Designing a minibinder for an AraC-type arabinose-binding domain

A phenylalanine sits in the middle of our binding site, presenting its ring from a beta strand among other nonpolar side chains. It belongs to a bacterial protein containing an AraC-type arabinose-binding/dimerisation domain, and facing it is a minibinder of 66 residues.

Here is the target: MVTTYIDTTQCPRRELPGRQGEVAEIVDKNLCGAENVVGMLRWLGEGERFETESLGDRHQLIYFMEGDGVLTLENKKYPVSKGSGIYLGPSETAGIAQAGIAPVMLFHLIVRKEGKNAL

And here is the starting binder: GRLLYMKDGKLVDVDDKEVKLSDIADAFDPNSVIKINFASGDIISLYVEKDEDGEKVFVMEVKEKQ

Co-folded model of the target and the binder:
Amino acid sequence: MVTTYIDTTQCPRRELPGRQGEVAEIVDKNLCGAENVVGMLRWLGEGERFETESLGDRHQLIYFMEGDGVLTLENKKYPVSKGSGIYLGPSETAGIAQAGIAPVMLFHLIVRKEGKNAL
Amino acid sequence: GRLLYMKDGKLVDVDDKEVKLSDIADAFDPNSVIKINFASGDIISLYVEKDEDGEKVFVMEVKEKQ
């Protein structure tokens, strides 16, 4: 059993254009040996939002860690906050917008499954 | 998409069952654990375990600072 420790305060943050908040990559194949996996933190302040990419070979998991937001999923809106999560399968998308007072922080995991790699 | 929520440190779906994402589990090394430390003191652990039928199960476990 090998444990990889990631200190998120040491991961570089960068601002995304278009009021999409900030992102930091915290998990990739070079850190944990897992192929086809990317994990990132996202921060959304007032007026910021982003939409997930529609990718046919991706599974996505999003977990809300801080703040308050609104999730748009299949044309419906859901309030989300700490403890909320969402799973998106291939070609599925969601929109996430900060709402209320507290900025959103969330963990976003993206996993690519090759068609033949399902065991 | 499915809505999930955190119960007893693990993600579950709307019918209060732990999410078992076998397609995701195959992407992870079964001999590895990833522990992610946050400024708040919270820790997210990502790992794979086997259920009672021997199937690989992806686990996202959250431990909040007391």
């Amino acid at each position: 059993m090998v444990t990889t420790y990631i200190d998120t305060t040491q991961c570089p943050r960068r601002e995304l254009p278009g009021r999409q908040g900030e992102v930091a990559e915290i998990v990739d194949k070079n850190l944990c040996g897992a192929e086809n996996v990317v994990g990132m933190l996202r921060w959304l302040g007032e007026g910021e939002r982003f939409e997930t990419e529609s990718l046919g070979d991706r599974h996505q998991l999003i977990y809300f860690m801080e703040g308050d937001g609104v999730l748009t999923l299949e044309n419906k809106k859901y309030p989300v906050s700490k403890g909320s999560g969402i799973y998106l399968g291939p070609s599925e998308t969601a929109g996430i917008a900060q709402a209320g007072i507290a900025p959103v922080m969330l963990f976003h995991l993206i996993v690519r499954k090759e068609g033949k790699n399902a065991l | 998409g499915r809505l999930l929520y955190m119960k007893d440190g693990k993600l579950v779906d709307v019918d209060d069952k732990e999410v078992k994402l076998s397609d995701i589990a195959d992407a992870f090394d079964p001999n590895s654990v990833i522990k992610i430390n946050f400024a708040s003191g919270d820790i997210i652990s990502l790992y794979v375990e086997k259920d009672e039928d021997g199937e690989k199960v992806f686990v996202m476990e959250v431990k909040e600072k007391q």

All the structures and effects on binding come from a predictive model, and none from a laboratory experiment.

That phenylalanine is target F107, and binder I36, I44, L46 and M60 gather around it. The binder's first strand pairs with the target backbone from G83 to Y87, and its third strand does so from V2 to T8. Each design makes substitutions in the best binder so far, which we call the reference. We begin with the starting binder in that role.

The first design combines L3K, L46Q and F58R. Binder L3 rests on target L73 and Y78, L46 on target F107, and F58 on target L61 and L109. With the reference as the baseline, the combination sharply lowers predicted affinity. The lysine keeps only target Y78, the glutamine merely grazes the surface, and the arginine finds no lasting partner. Lost nonpolar packing is the likely cause, though we cannot divide the blame.

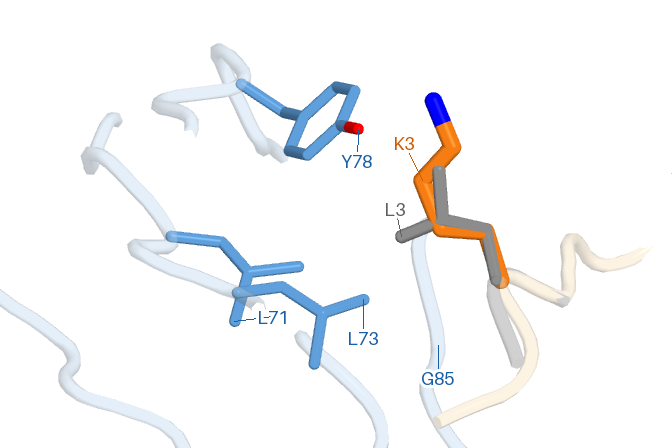
L3K, with the old side chain in gray, the new one in orange, and target L71, L73, Y78 and G85 in blue. Only one of the repeated predictions is pictured each time, with dashes for its possible hydrogen bonds; a bond that most other predictions lack is treated as absent in the text.

Next come I24V, D26A and F38H. Binder I24 touches target H59, Y87 and V111, its loop neighbour D26 has no regular partner, and binder F38 meets target T8, L41 and M65. In modelled binding, this set presumably makes the binder inferior to the reference. The histidine hydrogen-bonds to target E66 but leaves T8 and L41, while the valine loses target Y87. The new bond may not repay the lost packing.

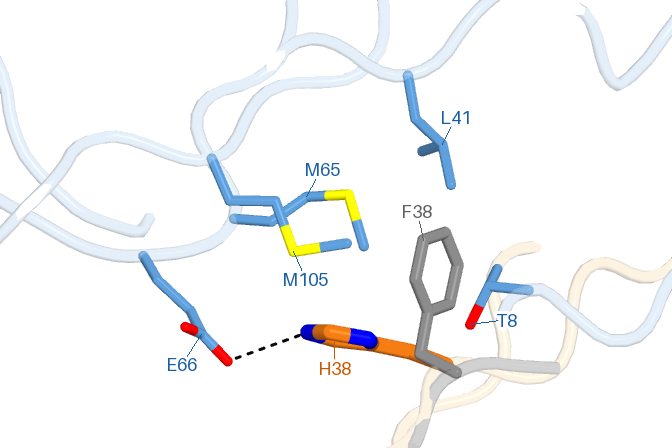
F38H among target T8, L41, M65, E66 and M105.

Now take K35V, on the third strand. The lysine lies against target T3 and Y5, and its backbone pairs with target T4 and I6. In the prediction, this variant looks like neither a better nor a worse binder than the reference. Valine keeps all those contacts, so the charge seems dispensable.

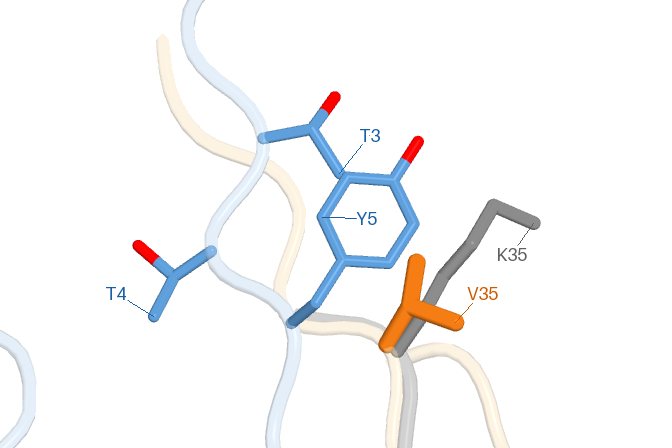
K35V beside target T3, T4 and Y5.

Further along, N37D replaces an asparagine whose backbone bonds to target I6 and T8. If tested, it is expected to come out level with the reference. Aspartate makes the same bonds, probably because they depend little on the side chain.

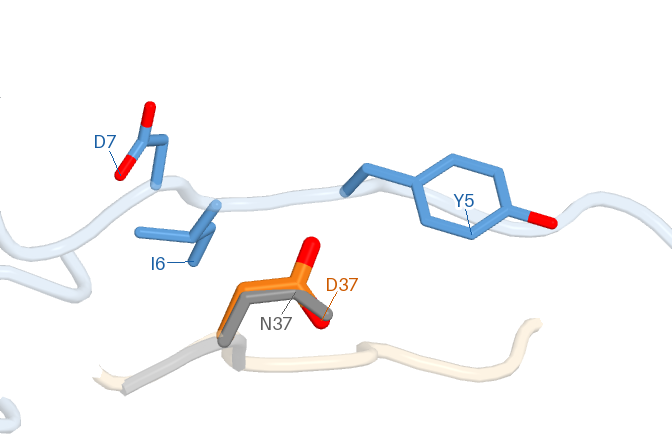
N37D near target Y5, I6 and D7.

K35H returns to the lysine lying over target T3 and Y5. Predicted affinity stays at the baseline set by the reference. Histidine gives up target T3 but retains Y5 and the strand pairing, which suggests a tolerant position.

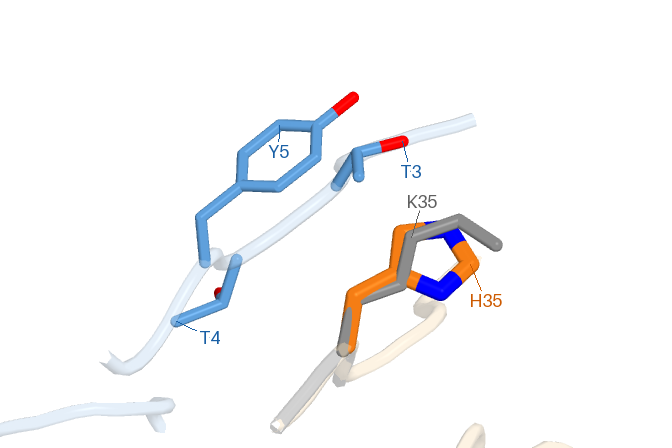
K35H alongside target T3, T4 and Y5.

On the second strand, L11Q changes a leucine that leans on target L61 and Y63. By the model's account, it makes the binder inferior to the reference. Glutamine only brushes target L61, and the binder loses bonds to target E74, G83 and K113. A polar amide seems a poor cover for this greasy spot.

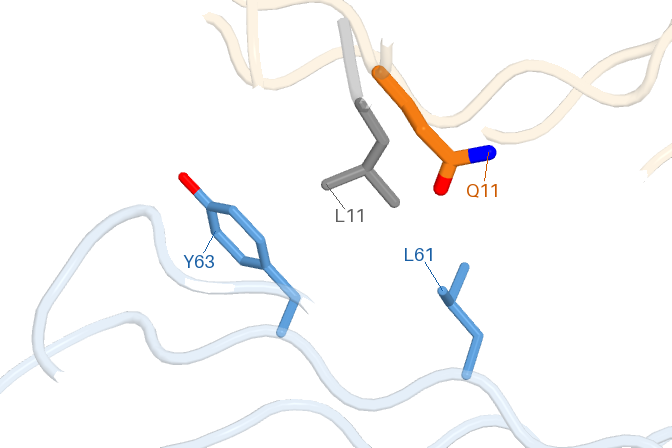
L11Q facing target L61 and Y63.

F28Y adds a hydroxyl to a loop phenylalanine that touches target V37. The variant looks about as good a binder as the reference in the prediction. The ring stays on target V37, while contacts elsewhere come and go, perhaps cancelling out.

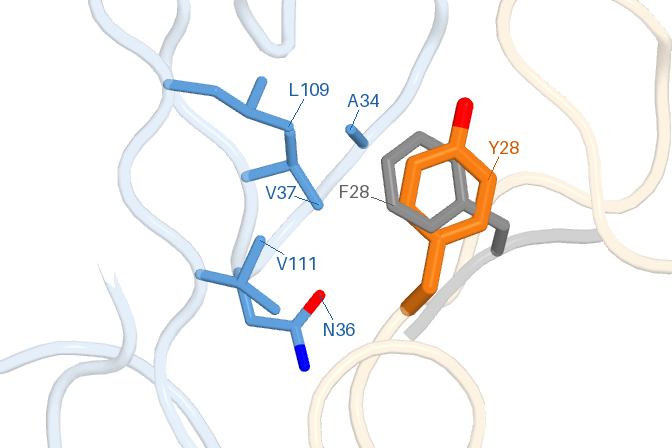
F28Y with target A34, N36, V37, L109 and V111.

Consider L4H, V33M and K35L together. Binder L4 covers target G85, I86 and Y87, V33 touches target M1, and K35 touches target T3 and Y5. In a test, this design is predicted to fall behind the reference. All three positions keep their backbone pairing, but their contacts with target I86, M1 and T3 go, and binder L11 lifts off target L61 and Y63. The polar histidine is a plausible suspect, although it is not tried alone.

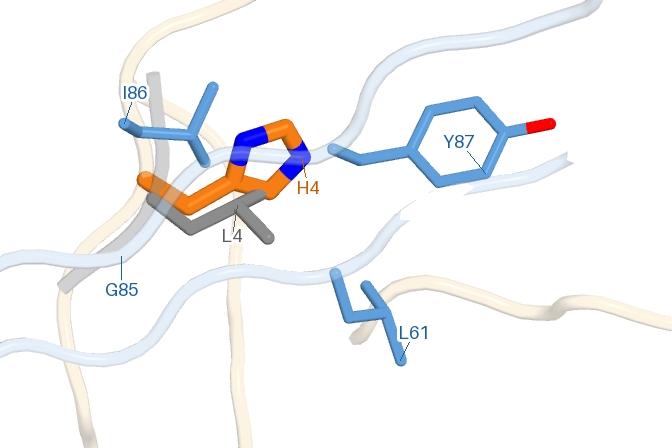
L4H near target L61, G85, I86 and Y87.

Another design joins G1W, V33L and I34H. The backbone of binder G1 bonds to target E74 and E92, V33 meets target M1, and I34 meets target I6 and C32. Relative to the reference, computed affinity remains at baseline. Tryptophan spreads over target L73, I86 and E92 but loses the E74 bond. The leucine trades target M1 for T3, and the histidine trades target I6 for T4. Gains and losses may simply balance.

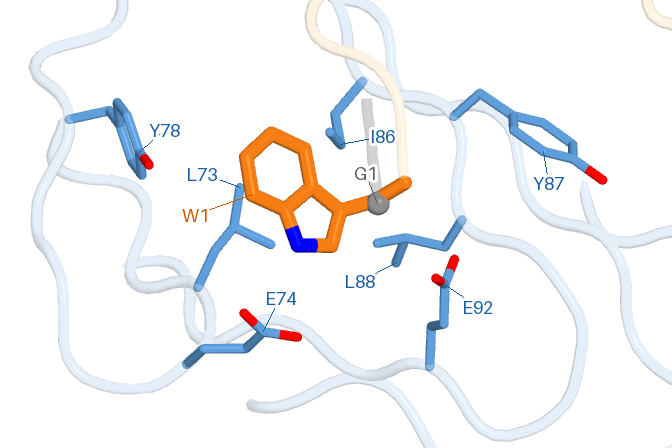
G1W with target residues including L73, E74, I86 and E92.

L4P changes only the first-strand leucine over target G85, I86 and Y87. For binding, the model rates it inferior to the reference. Proline keeps the local contacts, yet binder M6 loses both its packing and its backbone bond with target G83. Proline has a constrained backbone and no amide hydrogen, so it probably distorts the strand.

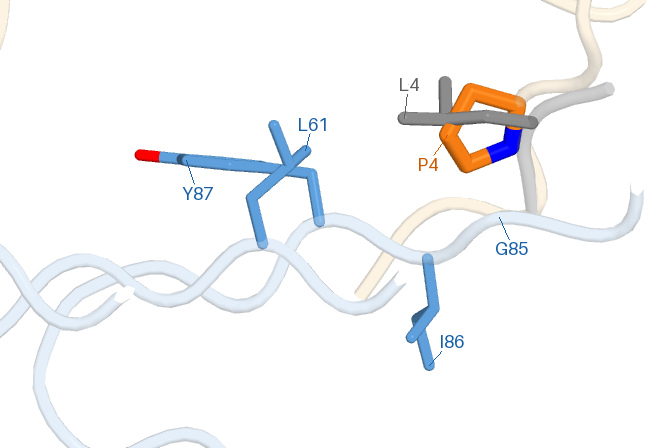
L4P beside target L61, G85, I86 and Y87.

On the same strand, R2L replaces an arginine that pairs with target Y87 through its backbone. This variant looks like a better binder than the reference in the prediction. Leucine keeps the pairing and also lies against that tyrosine, while binder L21 reaches target L61. The added nonpolar contact may explain the gain, and this design becomes our reference.

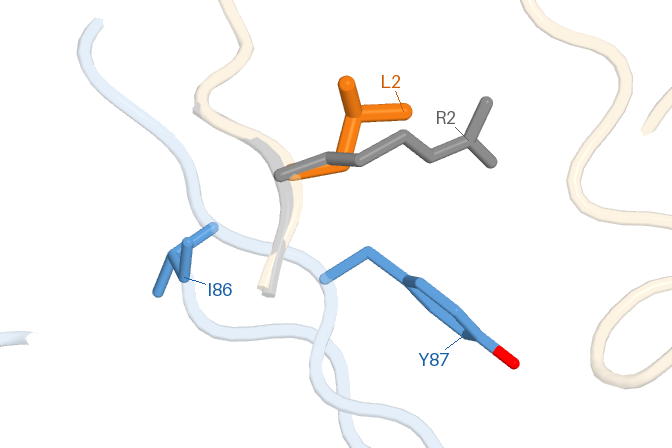
R2L next to target I86 and Y87.

S22K alters a loop serine with no persistent target contact. If tested, it is expected to finish level with the reference. The lysine finds no partner either, which probably explains the result, and the reference stays as it is.

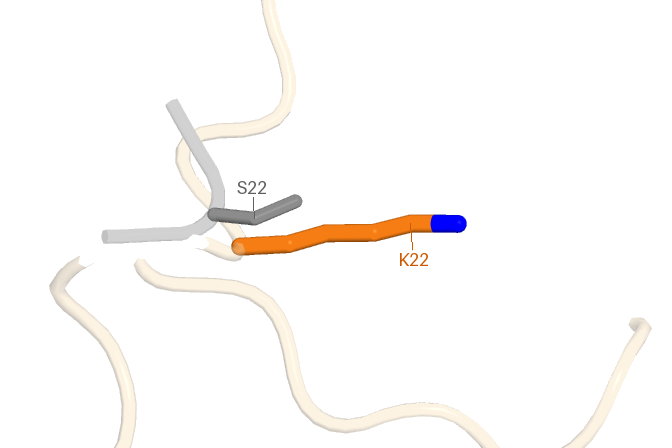
S22K, with no target residue near enough to be drawn.

Y5F removes the hydroxyl from a first-strand tyrosine that just skims target G83 and S84. Taking the reference as the baseline, it raises predicted affinity. Phenylalanine itself hardly reaches target G83, and contacts elsewhere are both gained and lost, so they offer no clear explanation. We carry Y5F forward with R2L.

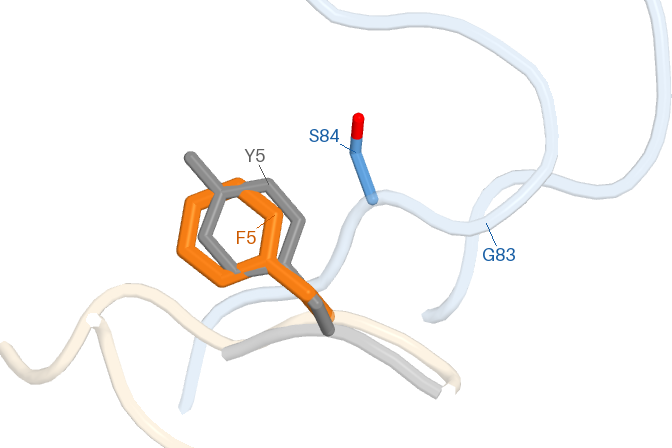
Y5F near target G83 and S84.

Now we have L3M, M6L and V33I. In this reference, binder L3 touches target Y78, M6 touches target Y63 and G83, and V33 touches target M1. In computed binding, the trio presumably leaves the binder on par with the reference. The new methionine extends to target L71 and I86, and the other two positions keep their partners. Exchanges among nonpolar side chains seem tolerated, but these are not kept.

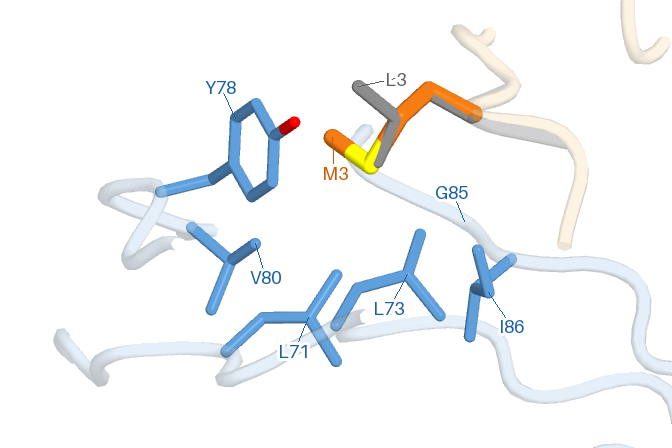
L3M among target residues including L71, Y78 and I86.

Then come F28Y, F38L and I44Q. Binder F28 lies on target V37 and V111, F38 on target T8, L41 and M65, and I44 on target M65 and F107. The modelled variant looks like a worse binder than the reference. The tyrosine loses target V111, the leucine loses target T8, and the glutamine holds a polar group against the same nonpolar partners. Because F28Y alone is neutral in the starting binder, suspicion leans toward the other two.

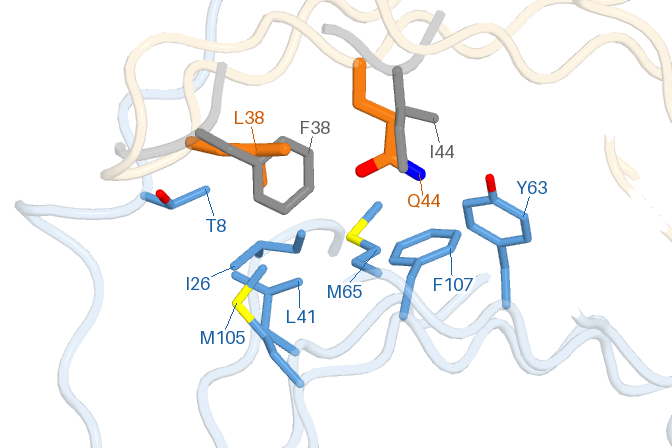
F38L and I44Q with target residues including T8, L41, M65 and F107.

The next combination is D16G, S22K and S32E. Binder D16 and S22 sit in loops without regular target partners, while S32, on the third strand, bonds to the backbone of target C32. If tested, this design is predicted to come out ahead of the reference. Glutamate lies along target T4 and C32 and hydrogen-bonds to T4 and the G33 backbone. Its longer reach is the likeliest reason, since the other two still make no lasting contact, though the glycine could help indirectly. All three substitutions enter the reference.

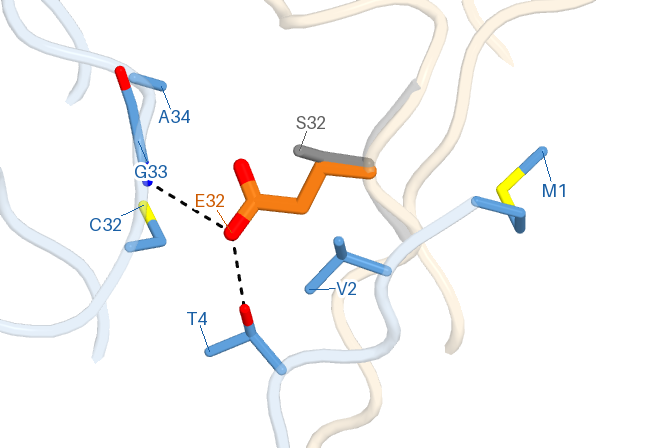
S32E with target residues including T4, C32 and G33.

Now take M6Y, A27H and E32Y. Binder M6 touches target Y63 and G83, A27 only grazes target A34, V37 and V111, and E32 bonds to target T4 and G33. Against the reference, predicted affinity drops steeply. Binder Y32 makes neither of the glutamate's hydrogen bonds, Y6 keeps its backbone bond to target G83 but no longer rests against it, and the histidine presses on target V111 and K113. Lost bonds and added bulk may both contribute, and the reference stands.

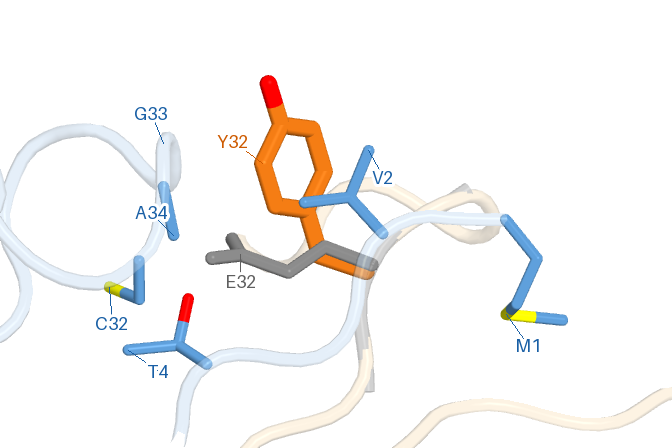
E32Y with target residues including V2, T4, C32 and G33.

So the best design overall carries R2L, Y5F, D16G, S22K and S32E. It is predicted to bind far better than the starting binder, and the model is confident of its interface.

Here is its sequence: GLLLFMKDGKLVDVDGKEVKLKDIADAFDPNEVIKINFASGDIISLYVEKDEDGEKVFVMEVKEKQ

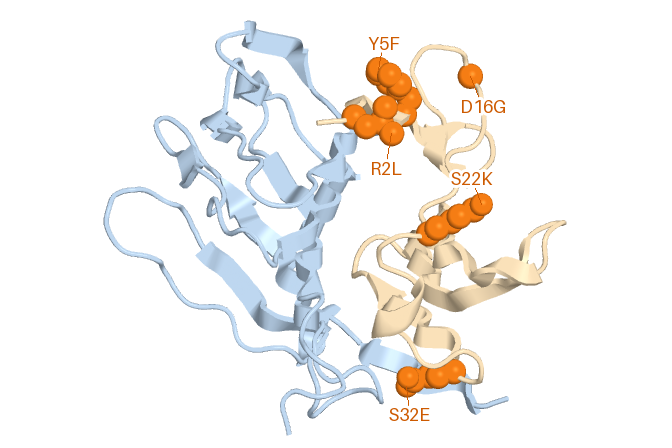
The whole final complex, with the target in pale blue, the binder in pale orange, and side chains that differ from the start as orange spheres.

What, then, does this target want? The predictions favor a binder that pairs with two of its strand edges and covers the nonpolar face between them. Binder positions 2, 4 and 6 supply one pairing, and 31, 33, 35 and 37 the other, where some side-chain variety is tolerated. The cover comes from hydrophobic residues, with binder L11 on target L61, F38 near target L41 and M65, F58 on target L109, and I36, I44, L46 and M60 around target F107.

At the rim, the predictions favor leucine at binder position 2, phenylalanine at 5 and, less certainly, a hydrogen-bonding glutamate at 32. They argue against proline at 4 and glutamine at 11. On the evidence of combined substitutions only, they also discourage polar or charged replacements elsewhere in the hydrophobic cover, and bulky rings placed together at binder positions 6, 27 and 32.